User: What surface does this nanobody cover on its target, an archaeal peptidylprolyl isomerase?

Target: MNKLISAEASHILVASKGEAVTIRNHIINAKKPLKEFEKRARKHSTCPSARRGGDLGKFGKGQMAAGFEIAVKKMEVGTVSEPVKTRYGHHLIWLHSRID

Starting nanobody: DVQLQESGGGLVQAGGSLRLSCAASGSTSDIYIMGWWRQAPGKEREFVARILWDGDTKLADSVKGRFTISIDSAENTLALQMNRLKPEDTAVYYCFAKSAGQYWGQGTQVTVSS

Structure prediction before any mutation:
């Protein structure tokens, strides 16, 4: 797996894995999954990015927790991840773009 | 959209202390990282410390045990307490904030004389 240079992503951060699984199920079954992702981020995410639908903007190597970065390296662009645990809780990640 | 203003830099003898402050204004409610980077003449800008919205901190190995990062949420200010300063800490220190965008202050000079 090649070195990550940068990525642009959104996330939803929640305390429990069960909540993350439930939210992900709503997103993947929605008519417009990205819109649903943004809605769920505003409602549920504990990160300040919740105010912007979970938008983290563009970030480089080392700016995010290691588990988050590992997940981003493996994801297909335009998809939502399985729940990703970090010391901050459980993330659902939507990958908008990646530069390797 | 976010304005950052550093203060507290200056000249100090080796072994001394300084406290840097960074006031953030504008659209600050969605910032999820704040921190400090520094740049010595002829060197690349390097990470010093950062703090997340939930209070979690990280410091560069070169400053661990000497520097402390904190936020005064009532005054919306970021601080860097720098103790036991060394000549190698001489640099321009930049406040950094991240939301969907990335924001930098203009920098404040810290000079540590032997």
């Amino acid at each position: 797996m090649n070195k990550l240079i940068s990525a642009e992503a959104s996330h939803i951060l929640v305390a429990s894995k069960g909540e993350a699984v439930t939210i992900r199920n709503h997103i993947i079954n929605a008519k417009k999954p990205l819109k649903e992702f943004e809605k769920r981020a505003r409602k549920h995410s504990t990160c300040p990015s919740a105010r912007r639908g979970g938008d983290l903007g563009k970030f480089g190597k080392g700016q995010m927790a290691a588990g988050f970065e590992i997940a981003v390296k493996k994801m297909e662009v335009g998809t939502v991840s399985e729940p990703v645990k970090t010391r901050y809780g459980h993330h659902l990640i939507w990958l908008h773009s990646r530069i390797d | 959209d976010v304005q950052l203003q550093e203060s507290g830099g200056g000249l100090v003898q080796a072994g001394g202390s300084l406290r840097l402050s960074c006031a953030a204004s504008g659209s600050t409610s969605d910032i999820y990282i704040m921190g400090w980077w520094r740049q010595a003449p002829g060197k690349e800008r390097e990470f010093v410390a950062r703090i997340l919205w939930d209070g979690d901190t990280k410091l560069a190995d070169s400053v661990k045990g000497r520097f402390t990062i904190s936020i005064d949420s009532a005054e919306n200010t970021l601080a860097l307490q720098m103790n036991r300063l060394k000549p190698e800490d001489t640099a321009v220190y930049y406040c950094f904030a991240k939301s969907a965008g990335q924001y930098w202050g203009q920098g404040t000079q810290v000079t540590v004389s032997s």

Advisor: It covers a helical stretch around target Pro48, Arg51 and Arg52, a strand from Leu56 to Phe59, and loops bearing Met64, Arg87 and Tyr88. Numbering is sequential along each chain, not an antibody scheme. All structures and effects here come from computation, not experiment. Each mutant is built on, and compared with, the best design so far, the incumbent.

User: Binder Ile31, in CDR1, only grazes target Pro48. What is the expected binding outcome of Ile31 to Trp?

Advisor: Probably greatly diminished binding, with no reliable placement on the target. The large indole may not fit here, though so slight an original contact explains little.

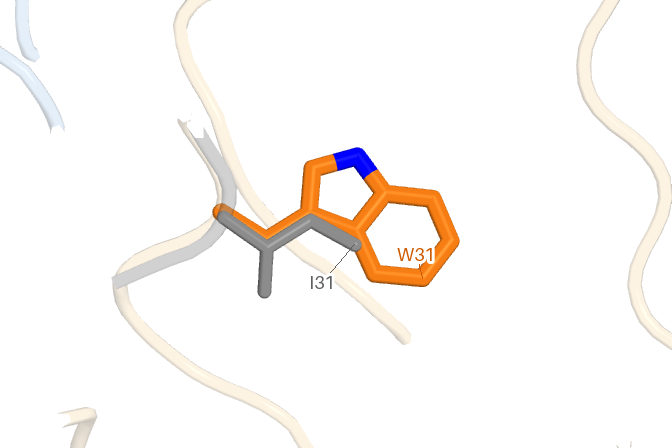
Ile31 to Trp, with the old side chain gray and the new one orange; target residues, blue in the close-ups, are too distant to appear here. The close-ups each come from a single predicted structure, whose polar contacts are dashed; the text follows the consensus of the predictions, so the two can differ.

User: Binder Asp54 brushes target Tyr88, and Ala100 skims target Arg52 and Asp55 through Lys58. How would Asp54 to Glu with Ala100 to Arg change engagement?

Advisor: It is predicted to strengthen engagement, making this mutant the incumbent. Glu54 rests on target Tyr88 and Arg100 on target Asp55. Binder Arg50 gains a hydrogen bond to the target's Gln63 backbone, while binder Tyr32 loses contact with Cys47. Longer side chains plausibly bridge gaps, but neither mutation can be credited alone.

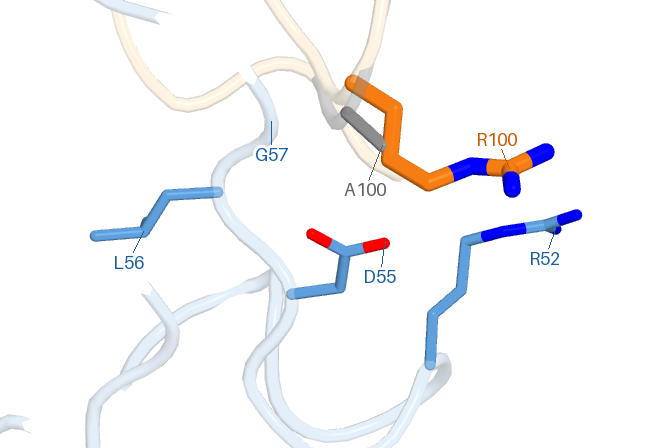
Ala100 to Arg, with target Arg52, Asp55, Leu56 and Gly57.

User: Binder Gly55 lies at the edge of target Tyr88, and Ser99 at the edge of target Leu56. How does Gly55 to Trp with Ser99 to Tyr fare against the incumbent?

Advisor: It fares far worse in prediction, finding no dependable pose. Either ring could crowd the interface, and losing glycine may strain the CDR2 turn.

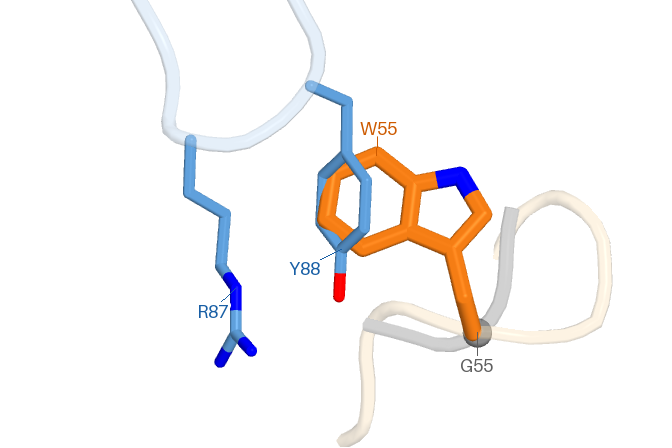
Gly55 to Trp, overlaid on the earlier design's pose, with target Arg87 and Tyr88.

User: Binder Tyr32 sits against target Pro48, Leu56 and Met64 and hydrogen-bonds to the Leu56 backbone. Binder Phe96 hardly reaches target Gln63. What is expected of Tyr32 to Ser with Phe96 to Tyr?

Advisor: Probably much weaker binding, and the docking becomes uncertain. Serine is too short to span that nonpolar patch, a likely cause, although the other mutation may contribute.

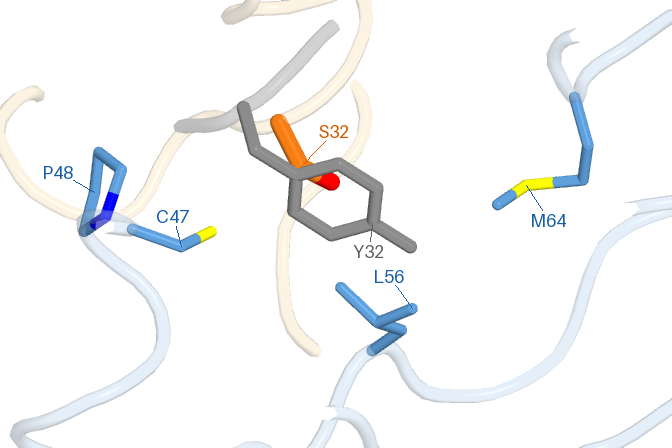
Tyr32 to Ser, with target Cys47, Pro48, Leu56 and Met64.

User: Binder Asp30 lies against target Arg52 and forms a salt bridge with it. How would Asp30 to Ser, with Tyr32 to His on the Pro48 patch, change engagement?

Advisor: It weakens predicted engagement severely, leaving no credible complex. Histidine is shorter and more polar than tyrosine, and serine gives up a charge. This mutant cannot separate those effects.

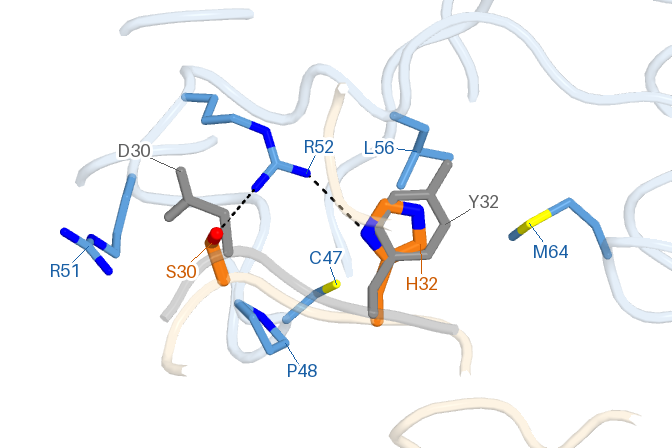
Tyr32 to His and Asp30 to Ser, with target Pro48, Arg52, Leu56 and Met64.

User: Binder Leu52 lightly touches target Gln63 and Ala65, and Phe96 grazes that same Gln63. How does Leu52 to Gln with Phe96 to Pro fare?

Advisor: It fares worse in the model. Gln52 meets target Tyr88 and hydrogen-bonds to it, binder Asp56 leans on target Arg87, and Pro96 makes no lasting contact. However, binder Ile33 and Arg50 lose their hold on target Gln63, and binder Lys98 comes off target Phe59. Those losses apparently outweigh the gains.

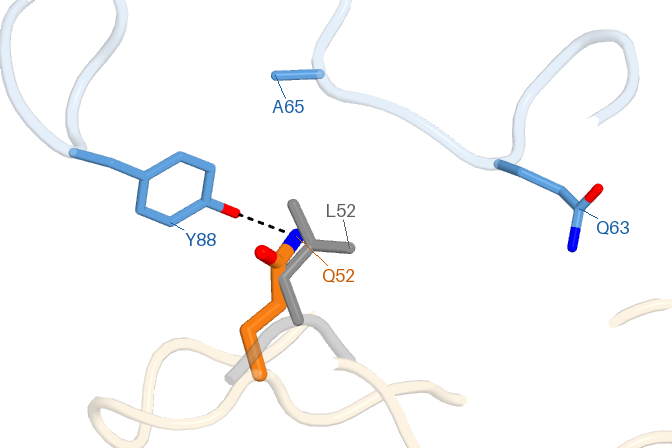
Leu52 to Gln, with target Gln63, Ala65 and Tyr88.

User: Binder Tyr32 still contacts target Pro48, Leu56 and Met64. What is the expected outcome of Tyr32 to Arg alone?

Advisor: Probably a steep loss of binding, with no trustworthy pose. This isolates the position. Arginine has length and hydrogen-bond donors, but a flexible, charged chain seems a poor substitute for a ring on nonpolar surface.

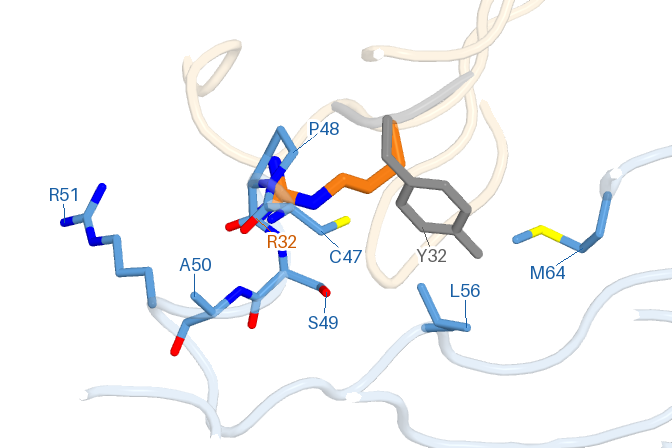
Tyr32 to Arg, overlaid on the earlier design's pose, with target Cys47, Pro48, Leu56 and Met64.

User: Next to that tyrosine, binder Ile33 rests on target Gln63. How would Tyr32 to Leu with Ile33 to Asn change engagement?

Advisor: Modelled engagement falls sharply, and the binder has no settled position. Leucine is nonpolar but cannot make tyrosine's hydrogen bond, while asparagine makes the neighboring position polar. Either could be responsible.

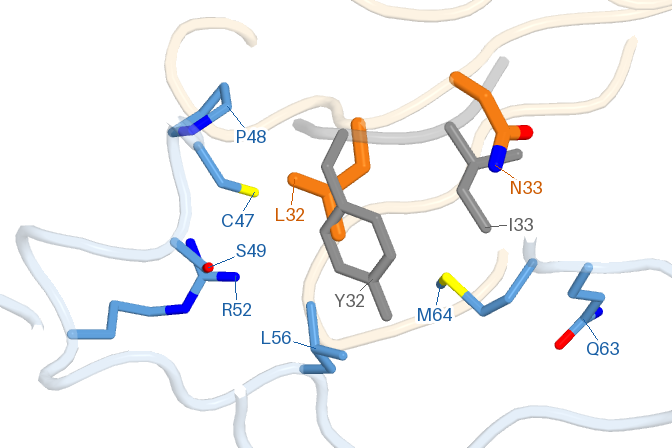
Tyr32 to Leu and Ile33 to Asn, with target Pro48, Leu56, Gln63 and Met64.

User: Binder Ile33 and Leu52 both border target Gln63, the leucine only loosely. How does Ile33 to Val with Leu52 to Ile fare?

Advisor: It is predicted to fare far worse, without a convincing pose. Valine removes a carbon and isoleucine moves a branch, so exact shape may matter, but the contacts do not account for so large a drop.

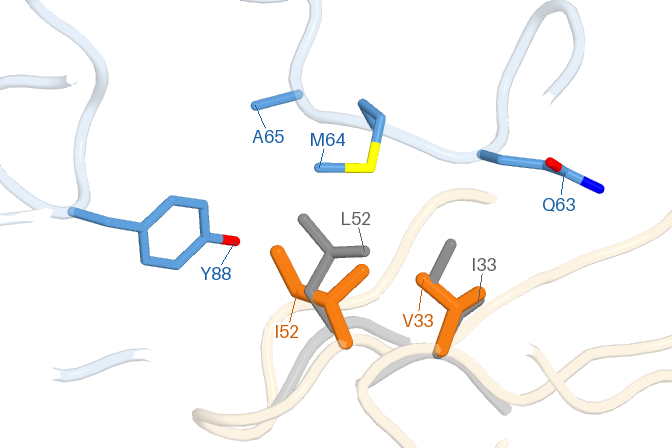
Leu52 to Ile and Ile33 to Val, with target Gln63, Met64, Ala65 and Tyr88.

User: Binder Lys98, in CDR3, hydrogen-bonds to the backbone of target Leu56 and Lys58 and lies along Phe59. What is expected of Lys98 to Asn?

Advisor: Probably greatly diminished binding, with no reliable docking. Asparagine presumably cannot reach those backbone groups, and it lacks the long hydrocarbon stem that lysine can lay against a ring.

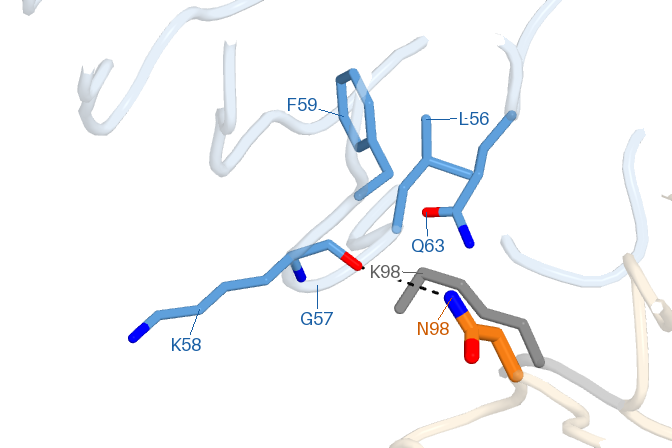
Lys98 to Asn, with target Leu56, Gly57, Lys58 and Phe59.

User: Binder Glu54 rests on target Tyr88, and Leu52 brushes target Gln63 and Ala65. How would Leu52 to Gln with Glu54 to Tyr change engagement?

Advisor: It weakens computed engagement. Tyr54 keeps the Tyr88 contact, while Gln52 just skims target Gln63 and Tyr88. Binder Gln102 gains a hydrogen bond to the target's Lys58 backbone, but binder Arg50 loses its bond to Gln63. Both Gln52 mutants lose that bond, which suggests, without proving, that leucine helps preserve it.

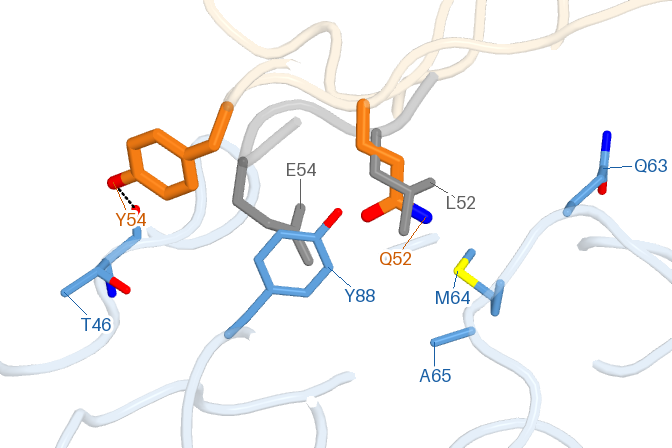
Glu54 to Tyr and Leu52 to Gln, with target Gln63, Met64, Ala65 and Tyr88.

User: Binder Arg50, in CDR2, hydrogen-bonds to the backbone of target Gln63 and Met64. How does Arg50 to Glu fare?

Advisor: Far worse, by prediction, and no clear pose emerges. Arginine can donate hydrogen bonds to backbone carbonyls, whereas the shorter, negative glutamate cannot and would likely be repelled.

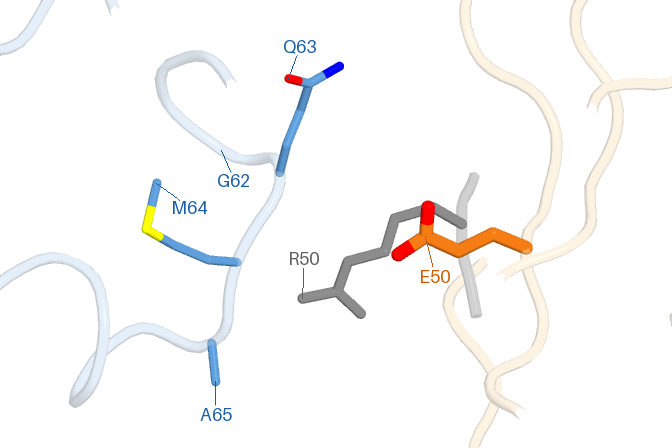
Arg50 to Glu, with target Gly62, Gln63, Met64 and Ala65.

User: Binder Asp30 pairs with target Arg52, and Tyr32 covers the patch around target Leu56. What is expected of Asp30 to Glu with Tyr32 to Met?

Advisor: Probably much weaker binding, with the complex poorly defined. Glutamate preserves the charge, so suspicion falls on methionine, which lacks both ring and hydroxyl. That would fit the other Tyr32 replacements.

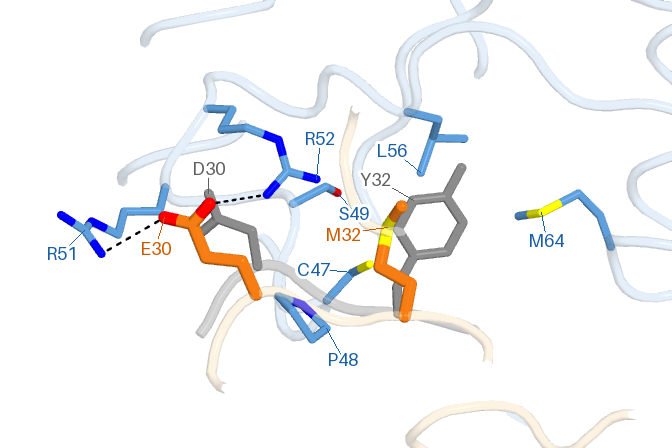
Tyr32 to Met and Asp30 to Glu, with target Pro48, Arg52, Leu56 and Met64.

User: Binder Arg100 lies against target Asp55. How would Arg100 to Trp change engagement?

Advisor: It is predicted to weaken engagement drastically, and the pose becomes unreliable. A rigid, uncharged indole probably suits this polar spot badly. The starting design docks with alanine here, so bulk may matter as well as lost charge.

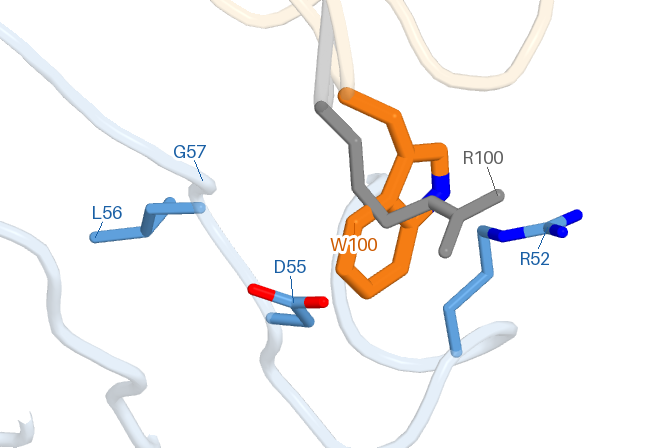
Arg100 to Trp, overlaid on the earlier design's pose, with target Arg52, Asp55, Leu56 and Gly57.

User: Binder Asp30 has its salt bridge to target Arg52, and Trp53 nestles against target Leu13, Cys47 and Pro48. How does Asp30 to Ser with Trp53 to Phe fare?

Advisor: It fares better in the model and becomes the incumbent. Ser30 still touches target Arg52, without the salt bridge, and Phe53 keeps tryptophan's partners. Binder Tyr32 regains target Cys47, while binder Ser29 loses a hydrogen bond to target Arg51. The smaller ring may let the loops settle closer, though neither mutation is isolated. Since Ser30 is tolerated here, His32 is the likelier culprit in their earlier pairing.

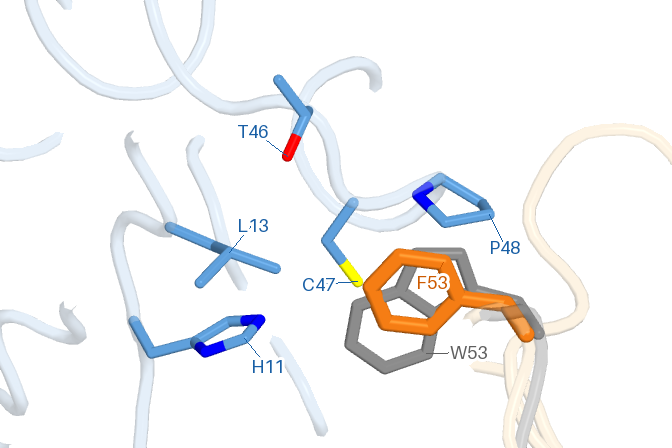
Trp53 to Phe, with target Leu13, Cys47 and Pro48.

User: Binder Ser99 makes only glancing contact with target Leu56. What is the expected outcome of Ser99 to Asp?

Advisor: Probably improved binding, so this mutant takes over as incumbent. Asp99 grazes target Leu56 just as serine does, so the contacts do not explain the gain. Longer-range attraction to target Arg52 is one possibility.

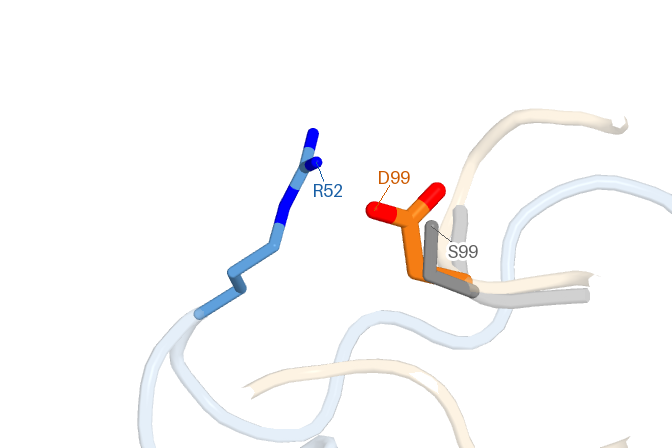
Ser99 to Asp, with target Arg52.

User: Binder Arg100 now forms salt bridges with target Glu8 and Asp55 and lies against Arg52, Asp55 and Gly57, despite sharing Arg52's charge. How would Arg100 to Asp change engagement?

Advisor: It greatly weakens predicted engagement. Asp100 touches target Arg52 and forms a salt bridge with it, but abandons both acidic partners and puts negative charge beside Asp55. The acids seem to matter more here than the neighboring arginine.

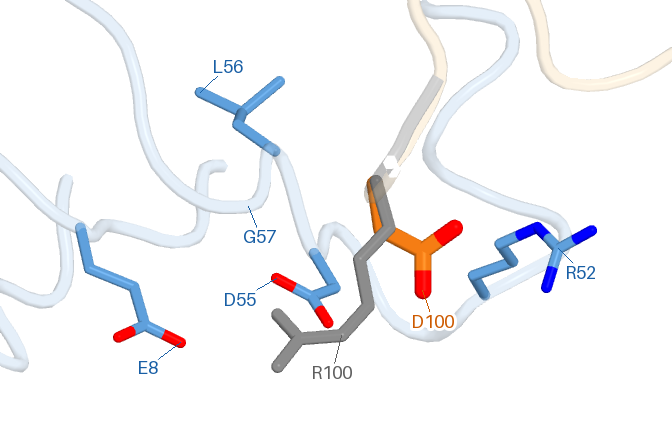
Arg100 to Asp, with target Glu8, Arg52, Asp55, Leu56 and Gly57.

User: Which design comes out best overall?

Advisor: The incumbent carrying Asp30 to Ser, Trp53 to Phe, Asp54 to Glu, Ser99 to Asp and Ala100 to Arg. It is predicted to bind far better than the start, with a confidently modelled interface.

Final nanobody: DVQLQESGGGLVQAGGSLRLSCAASGSTSSIYIMGWWRQAPGKEREFVARILFEGDTKLADSVKGRFTISIDSAENTLALQMNRLKPEDTAVYYCFAKDRGQYWGQGTQVTVSS

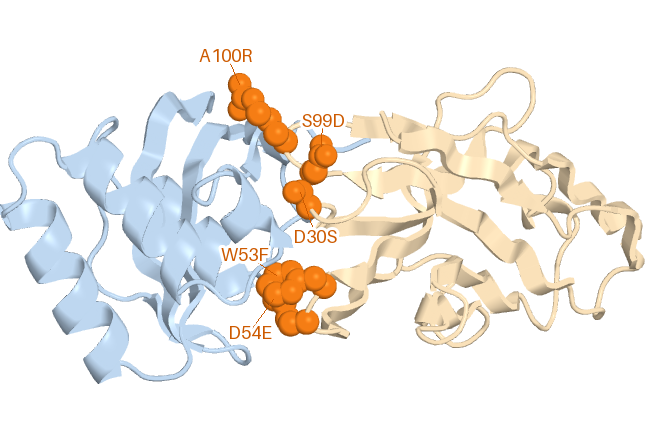
The whole final complex, target pale blue and binder pale orange, with side chains that differ from the start as orange spheres.

User: What does this target want from a binder?

Advisor: The predictions favor tyrosine at binder position 32, covering target Cys47, Pro48, Leu56 and Met64 while hydrogen-bonding to the backbone. They also favor long, positive side chains at three binder positions: Arg50 for the target backbone from Gly62 to Met64, Lys98 for the backbone of Leu56 and Lys58, and Arg100 for Glu8 and Asp55.

Around these, they favor binder Asp99 and, with evidence only from paired mutations, Phe53 against target Leu13 and Pro48, Ser30 by target Arg52, Glu54 on target Tyr88, and keeping Ile33 and Leu52 near the target's Gln63 loop.

They disfavor replacing binder Tyr32, shortening Lys98, putting acids at 50 or 100, and placing tryptophan at 31 or 100. Large rings at 55 and 99 are disfavored at least in combination.